# Designing a minibinder for excinuclease ABC subunit A

The target is excinuclease ABC subunit A from Gammaproteobacteria, possibly a single domain of it.

Target sequence: MYDAHAAIERGLSEGILDGSVSFYFGDSEHPEVLEKMGPVQSNKKTNAFNKTDAEACEWAFLGAMKALQARAKQAGANAVINIKSNYRNKEVSDNNRFECGAGTLMAGTAIKGTLAKIR

Starting binder sequence: DDDFDLSEVGGDSPAAVRAQDRIIDRGEEFVRTPEFRSKKRLTAQDLRDFRRAIERGLQEFLDAEPGASPRVIRNARRFLRAFFRLASHHLFNQ

Structure prediction before any mutation:
């Protein structure tokens, strides 16, 4: 398991994420939901060459989060709530961490959640 | 450094992800074999054997999911080509 919030902070500082969409993992508290806009998920794979497992996994995770951000913006959502890992169809809910599989050739992660408008 | 997102090539539907996973698994399995790990130098035959291993992953997906759409199959083949290109580049240029 890897630190999701540290990865998101890095994504914001590097411009991969633009701050227009808020992310809430597991059962973390979030503002009142005004409208749920349906499920969303992303599966990302990235090469593991010349990267530590943590680096490759963070990159794959940020790619997935960027995809969720884009899906949220397209739907008019400002948040993704109840975010969970769904790597290889194994749901893992953690308020602070994400699951990633790192191999010799590839690293992969799968993230799912609910698009929402929150207050 | 190629930060190319291979999932963009192969698609993000559940079936596409399952195809990618099978292809990746056979490639990872191949490079973990004692035979492969013991090699001091990689040859053209090793690259052909690696290609054959990942192609087997695709064939296993097709056999397990005969109802896969033409789009899923095309995207799985695109993913395989991109994965092969990336892996062969790094394995041979170490």
């Amino acid at each position: 398991m890897y630190d999701a919030h540290a990865a998101i902070e890095r994504g914001l500082s590097e411009g991969i994420l633009d701050g227009s969409v808020s992310f809430y993992f597991g059962d973390s508290e979030h503002p009142e939901v005004l409208e749920k806009m349906g499920p969303v998920q992303s599966n990302k794979k990235t090469n593991a060459f010349n990267k530590t497992d943590a680096e490759a996994c963070e990159w794959a995770f940020l790619g997935a989060m960027k995809a969720l951000q884009a899906r949220a913006k397209q739907a008019g959502a400002n948040a993704v709530i109840n975010i969970k890992s769904n790597y290889r169809n194994k749901e893992v809910s953690d308020n602070n961490r994400f699951e990633c599989g790192a191999g010799t050739l590839m690293a992969g992660t799968a993230i799912k959640g609910t698009l929402a408008k929150i207050r | 450094d190629d930060d190319f997102d291979l999932s963009e090539v192969g698609g993000d539907s559940p079936a596409a992800v399952r195809a990618q996973d099978r292809i990746i698994d056979r490639g990872e399995e191949f490079v973990r074999t004692p035979e492969f790990r013991s090699k001091k130098r990689l040859t053209a035959q090793d690259l052909r054997d690696f290609r054959r291993a990942i192609e087997r992953g695709l064939q296993e997906f097709l056999d397990a999911e005969p109802g896969a759409s033409p789009r899923v199959i095309r995207n799985a083949r695109r993913f395989l080509r991109a994965f092969f290109r990336l892996a062969s580049h790094h394995l041979f240029n170490q």

All structures and binding effects described here are computed predictions, not measurements.

## The binder's first helix and the start of its second

Q: What does S7→Q do in the binder's helix 1?

A: The swap is predicted to be harmless. Like serine, glutamine hydrogen-bonds to the backbone of target N43 and K45. It adds packing on K45, but binder E8 loses its salt bridge and binder D12 a hydrogen bond. The starting sequence remains the working design.

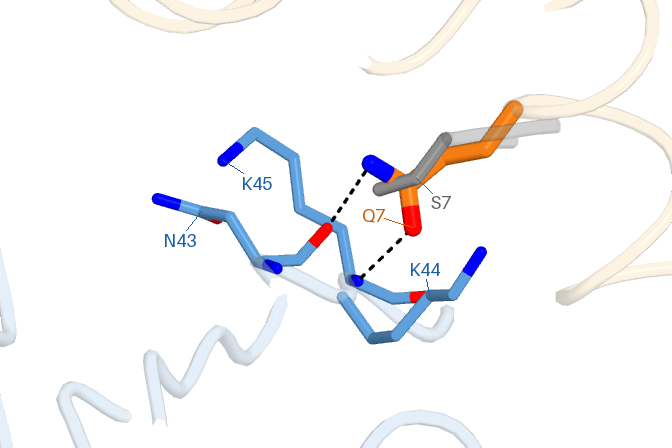
Binder S7→Q beside target N43, K44 and K45, with the old side chain gray, the new one orange and target residues blue. Dashes in these pictures mark polar contacts in a single prediction; the text goes by what most predictions agree on, which may be fewer bonds.

Q: How does P14→T in helix 2 fare?

A: Predicted binding is essentially unchanged, and the swap is dropped. Proline only grazes target Q41, and threonine only grazes Q41 and N89, so neither side chain seems to contribute much.

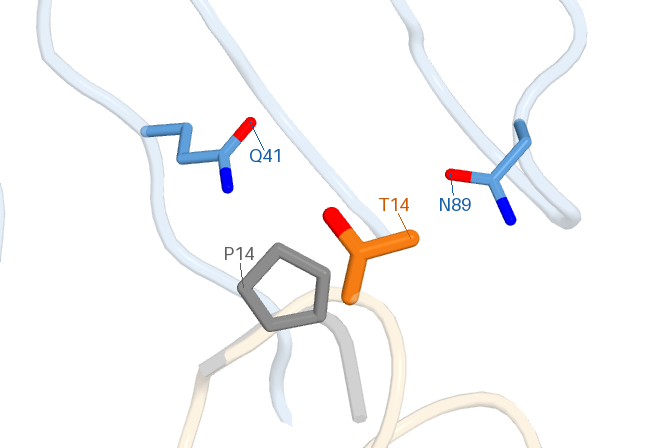
Binder P14→T with target Q41 and N89.

## The target's G103–M106 stretch

Q: What happens with E8→I and E28→I together?

A: The pair is predicted to diminish binding sharply. In the working design, binder E8 forms a salt bridge with target K44, while E28 hydrogen-bonds to the backbone of target T104, L105 and M106. Isoleucine's side chain can do neither job. The variant has no reliable modelled placement and is discarded.

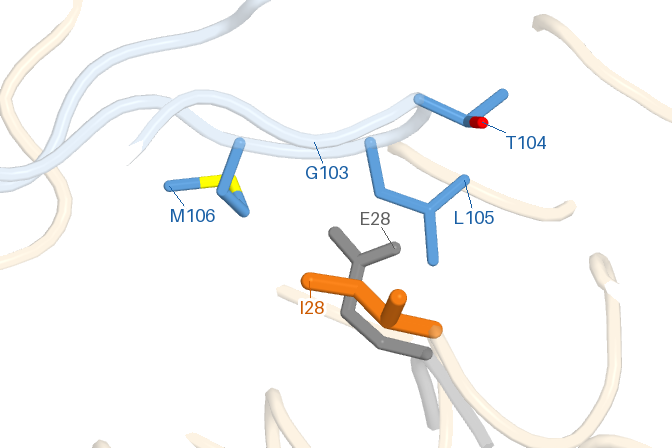
Binder E28→I with target G103, T104, L105 and M106.

Q: What about E8→A, E28→N and H90→L?

A: This variant is predicted to be very harmful, and its position on the target is too uncertain to read contacts from. Asparagine is shorter than glutamate and uncharged, so it may serve the target's backbone poorly. However, the partners of target K44 and F49 change too. Nothing is kept.

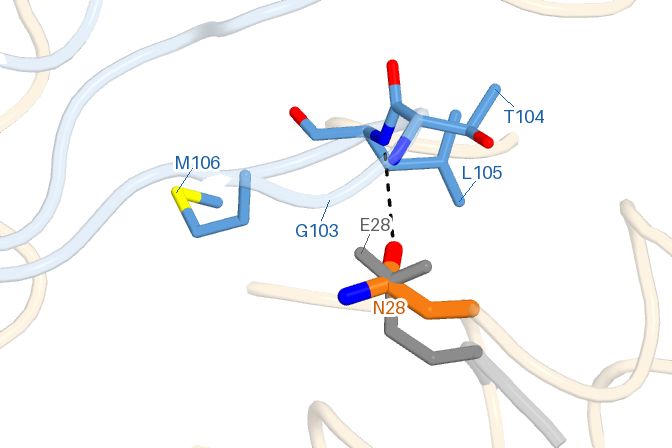
Binder E28→N with target G103, T104, L105 and M106.

Q: How do E8→K, E28→D and F79→L compare?

A: They are predicted to diminish binding and are dropped. Binder D28 still bonds to the backbone of target T104 and L105 but misses M106, suggesting that glutamate's extra length matters. Binder K8 loses the salt bridge, and L79 lacks even phenylalanine's faint touch on target K45, so the cost may be shared.

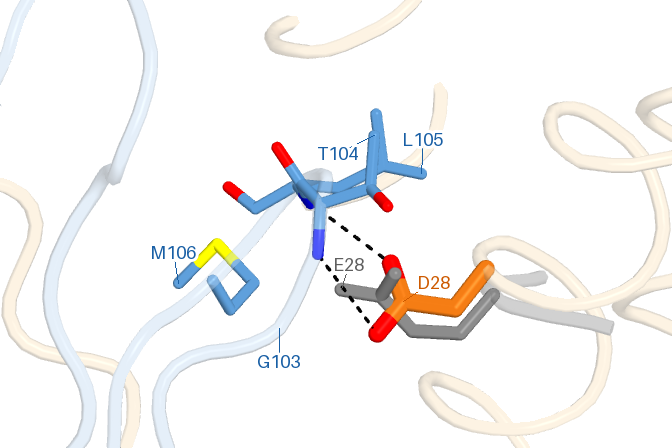
Binder E28→D with target G103, T104, L105 and M106.

## Around target N43, K45, N47 and R88

Q: What does reversing a charge with D2→R do?

A: The predicted effect is neutral. Binder D2 hydrogen-bonds through its backbone to target N47, which R2 only brushes. That bond appears dispensable here, and the working design stays as it is.

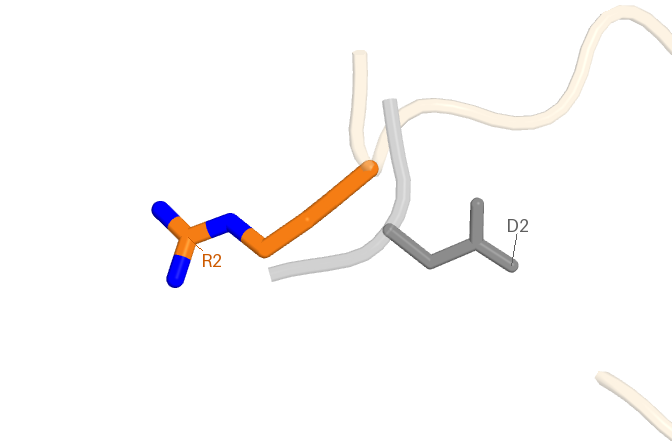
Binder D2→R, with no target residue near enough to be drawn.

Q: What comes of D12→A, D21→E and H90→N?

A: The set is predicted to be harmless but is not adopted. Binder A12 lets go of target S42 and N43, and E21 rests on target R88 without aspartate's salt bridges to K45 and R88. Binder N90 keeps its packing on target F49 and adds a hydrogen bond to N47, so gains may offset losses.

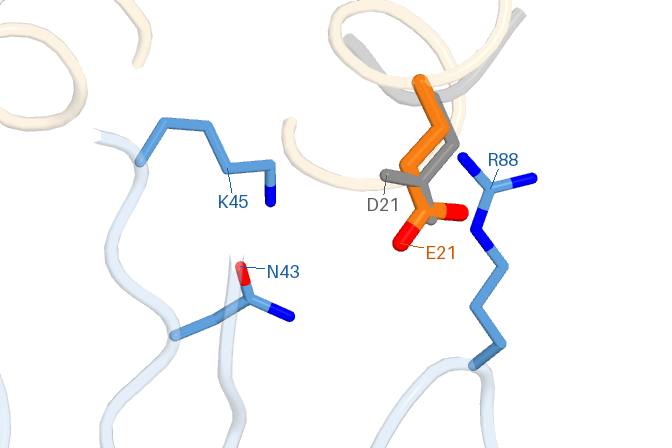
Binder D21→E with target N43, K45 and R88.

Q: And D21→Y alone?

A: This swap is predicted to boost binding, and it enters the working design. Tyrosine gives up both salt bridges and packs on target K45, Y87 and R88. Lysine and arginine have long hydrocarbon stems, and covering them with a ring is plausibly worth more than pairing with their charges. Binder P14 and V17 also gain contact with target N89.

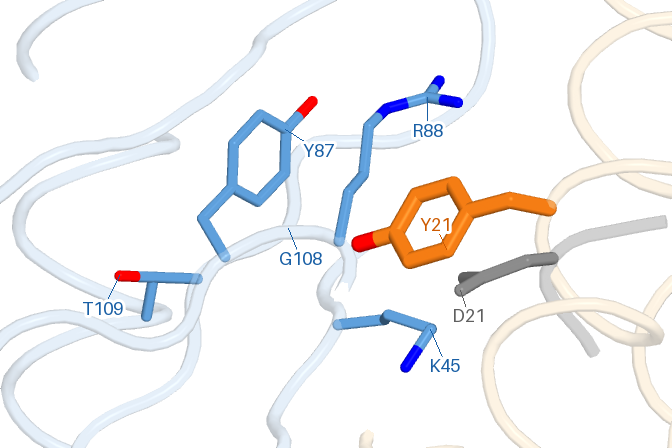
Binder D21→Y with target K45, Y87, R88, G108 and T109.

Q: What follows from adding S7→Q, V17→I and Q20→E?

A: The trio is predicted to be helpful, and all three are carried forward. Binder Q7 gains hydrogen bonds with target K44 and the W59 backbone. The larger I17 adds target R88 to valine's contacts with N43 and N89. Binder E20 turns a hydrogen bond to target K45 into a salt bridge and also bonds to N43. S7→Q was neutral alone earlier, but the credit here cannot be divided.

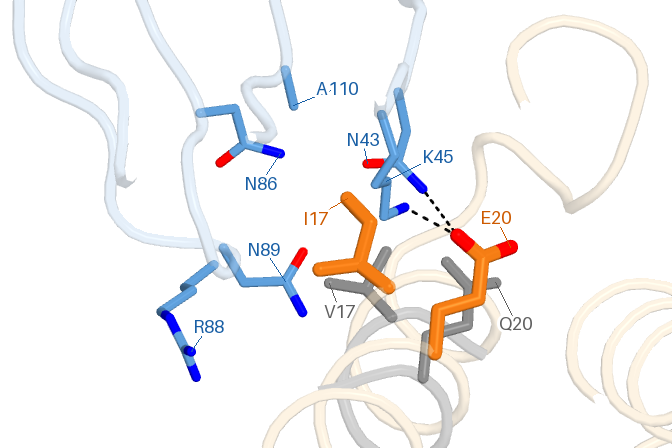
Binder V17→I and Q20→E with target N43, K45, N86, R88, N89 and A110.

## The binder's helix 5 and its neighbours

Q: How does the binder take V31→A, F50→M and L86→F?

A: The combination is predicted to be harmful and is set aside. Binder A31 still touches target T104 and L105, but M50 loses phenylalanine's packing on L105, and F86 loses leucine's on target N47. Thinner hydrophobic cover for L105 is one possible cause.

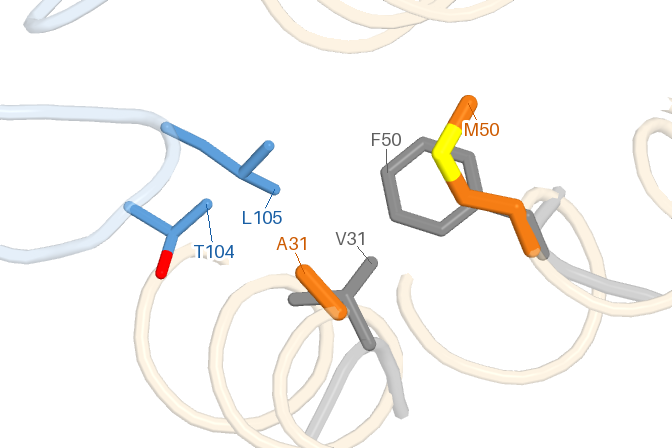
Binder V31→A and F50→M with target T104 and L105.

Q: What is the effect of E20→D with L86→E?

A: Predicted binding holds steady, and neither swap is kept. Binder D20 preserves the hydrogen bond to target N43 and the salt bridge to K45, so either acid seems to serve. Binder E86 hardly reaches target N47, suggesting that leucine's packing there is expendable.

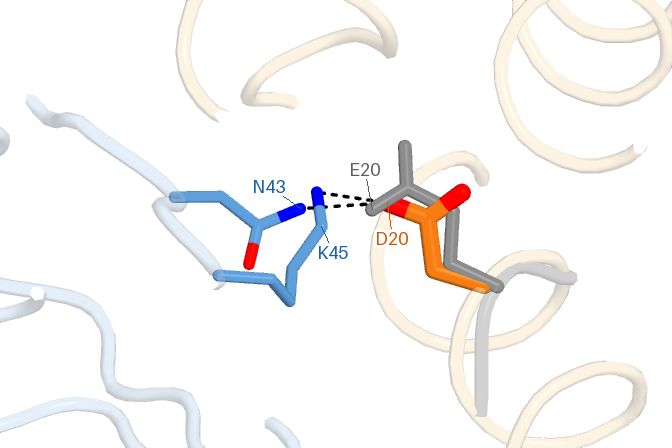
Binder E20→D with target N43 and K45.

Q: What if E20→D comes with Q7→N and H90→Y?

A: These swaps are predicted to be harmless, leaving the working design unchanged. The shorter binder N7 holds target K44 but loses the bond to W59. Binder D20 retains its polar contacts, and Y90 packs on target F49 as histidine does.

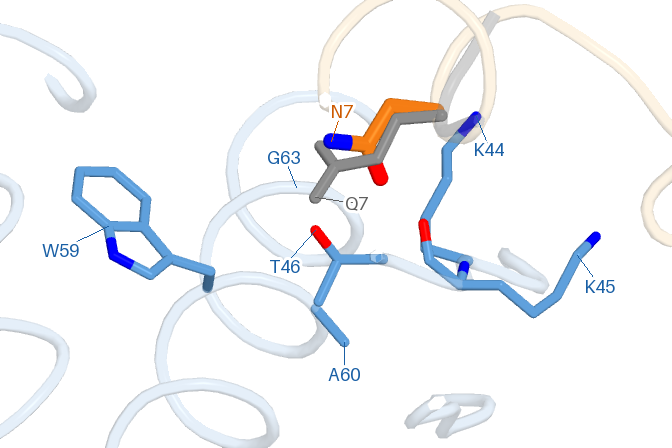
Binder Q7→N with target K44, K45, T46, W59, A60 and G63.

Q: Where do R18→N, E20→R and F83→E lead?

A: They are predicted to diminish binding greatly and are discarded. Binder R20 loses glutamate's hold on target N43 and K45, perhaps repelled by the lysine. Binder E83 pairs with K45 but abandons phenylalanine's hydrophobic packing on target L105 and M106. Either loss could outweigh the new hydrogen bond from binder N18 to target N89.

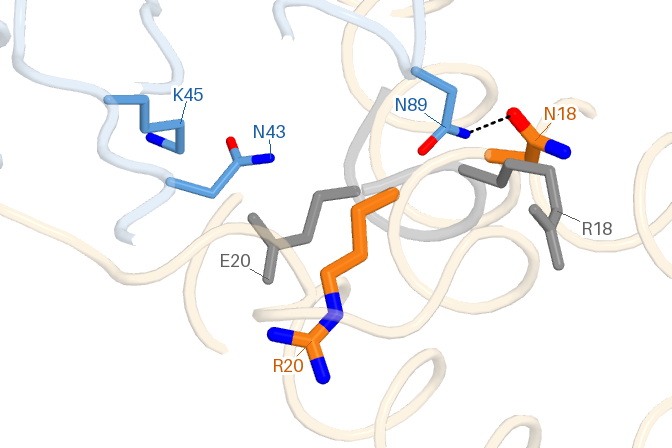
Binder E20→R and R18→N with target N43, K45 and N89.

Q: What do F4→D and L86→S do?

A: Together they are predicted to boost binding, and both join the working design. Their own contacts do not explain it: binder position 4 has no stable target contact before or after, and S86 merely skims target N47. The benefit may be indirect, as binder D3 gains a bond to the N47 backbone and F79 now packs on target M106.

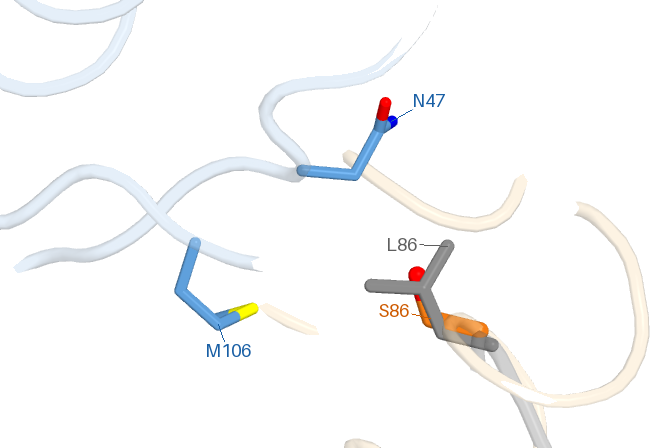
Binder L86→S with target N47 and M106.

## The target's R88 patch and N47 edge

Q: What happens on restoring two starting residues with Y21→D and S86→L?

A: The variant is predicted to be very harmful and is dropped. Binder D21 regains its salt bridges to target K45 and R88 but loses the ring's packing on K45 and Y87. Binder L86 packs on target N47 again, while binder D2 and L6 lose contact with it. Both swaps may contribute.

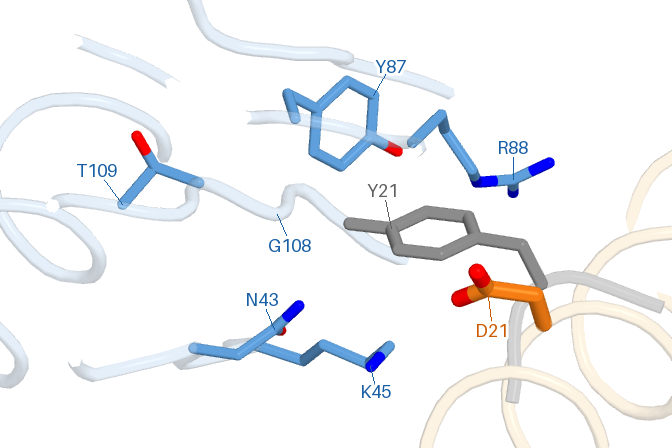
Binder Y21→D with target N43, K45, Y87, R88, G108 and T109.

Q: How about Y21→E with H90→Y?

A: A large drop in binding is predicted, so neither is kept. Binder E21 forms a salt bridge with target R88 but leaves K45 and Y87. Binder Y90 keeps target F49 and loses N47. Since H90→Y was tolerated in an earlier combination, removing the ring at 21 is the likelier cause.

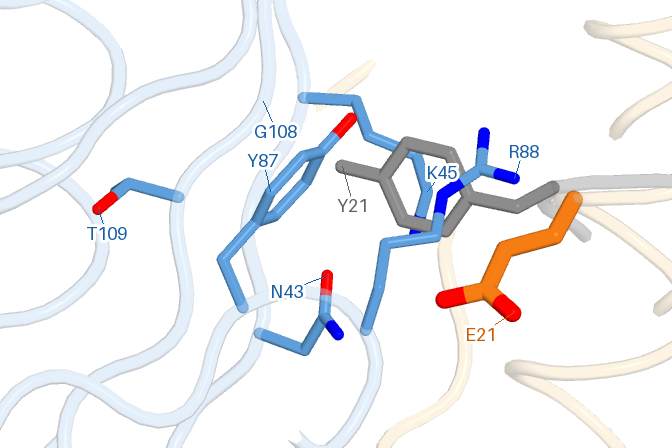
Binder Y21→E with target N43, K45, Y87, R88, G108 and T109.

Q: What results from L6→I, V31→A and H90→Q?

A: The set is predicted to be harmful and is not retained. Binder L6 packs on target T46, N47 and M106, whereas isoleucine, branching nearer the backbone, reaches only M106. Binder A31 and Q90 keep the same partners. Still, both variants containing V31→A lose ground, so position 6 cannot take all the blame.

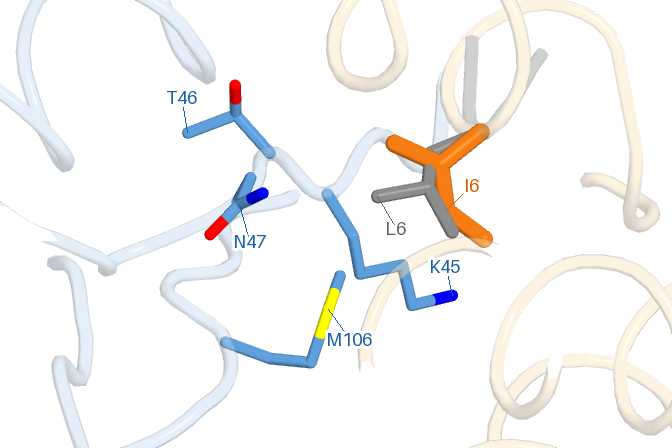
Binder L6→I with target K45, T46, N47 and M106.

## What this target wants

The best design carries F4→D, S7→Q, V17→I, Q20→E, D21→Y and L86→S. It is predicted to bind far better than the start, with a confidently modelled interface.

Final binder sequence: DDDDDLQEVGGDSPAAIRAEYRIIDRGEEFVRTPEFRSKKRLTAQDLRDFRRAIERGLQEFLDAEPGASPRVIRNARRFLRAFFRSASHHLFNQ

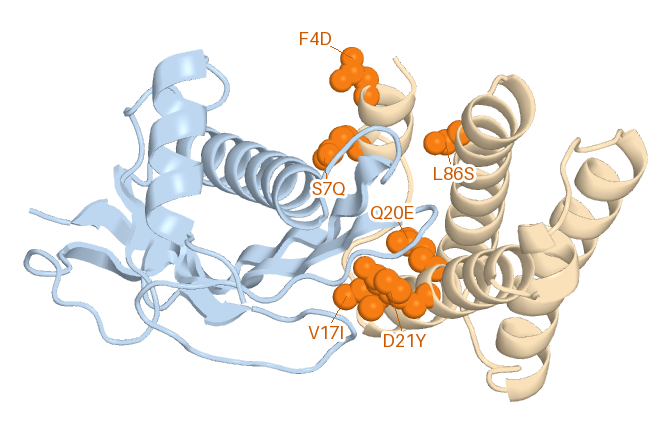
The final complex, with the target pale blue, the binder pale orange and side chains that differ from the start as orange spheres.

The predictions most clearly favor tyrosine at binder position 21, lying against target K45, Y87 and R88. Beside it they favor an acid at 20 for target N43 and K45, with isoleucine fitting at 17. Glutamate at 28 appears to suit the backbone of target T104–M106, although it is only ever swapped alongside binder E8.

The modelled packing around target L105 and M106 favors keeping hydrophobic binder L6, I24, V31, F50, F79 and F83. Binder positions 7 and 90 accept several polar side chains, and serine at 86 does well paired with aspartate at 4.

The predictions argue against trading the ring at 21 for an acid, even one that makes salt bridges. On evidence from combined swaps, they also disfavor a positive charge at 20, a shorter or nonpolar residue at 28, and charge or reduced bulk in the hydrophobic patch.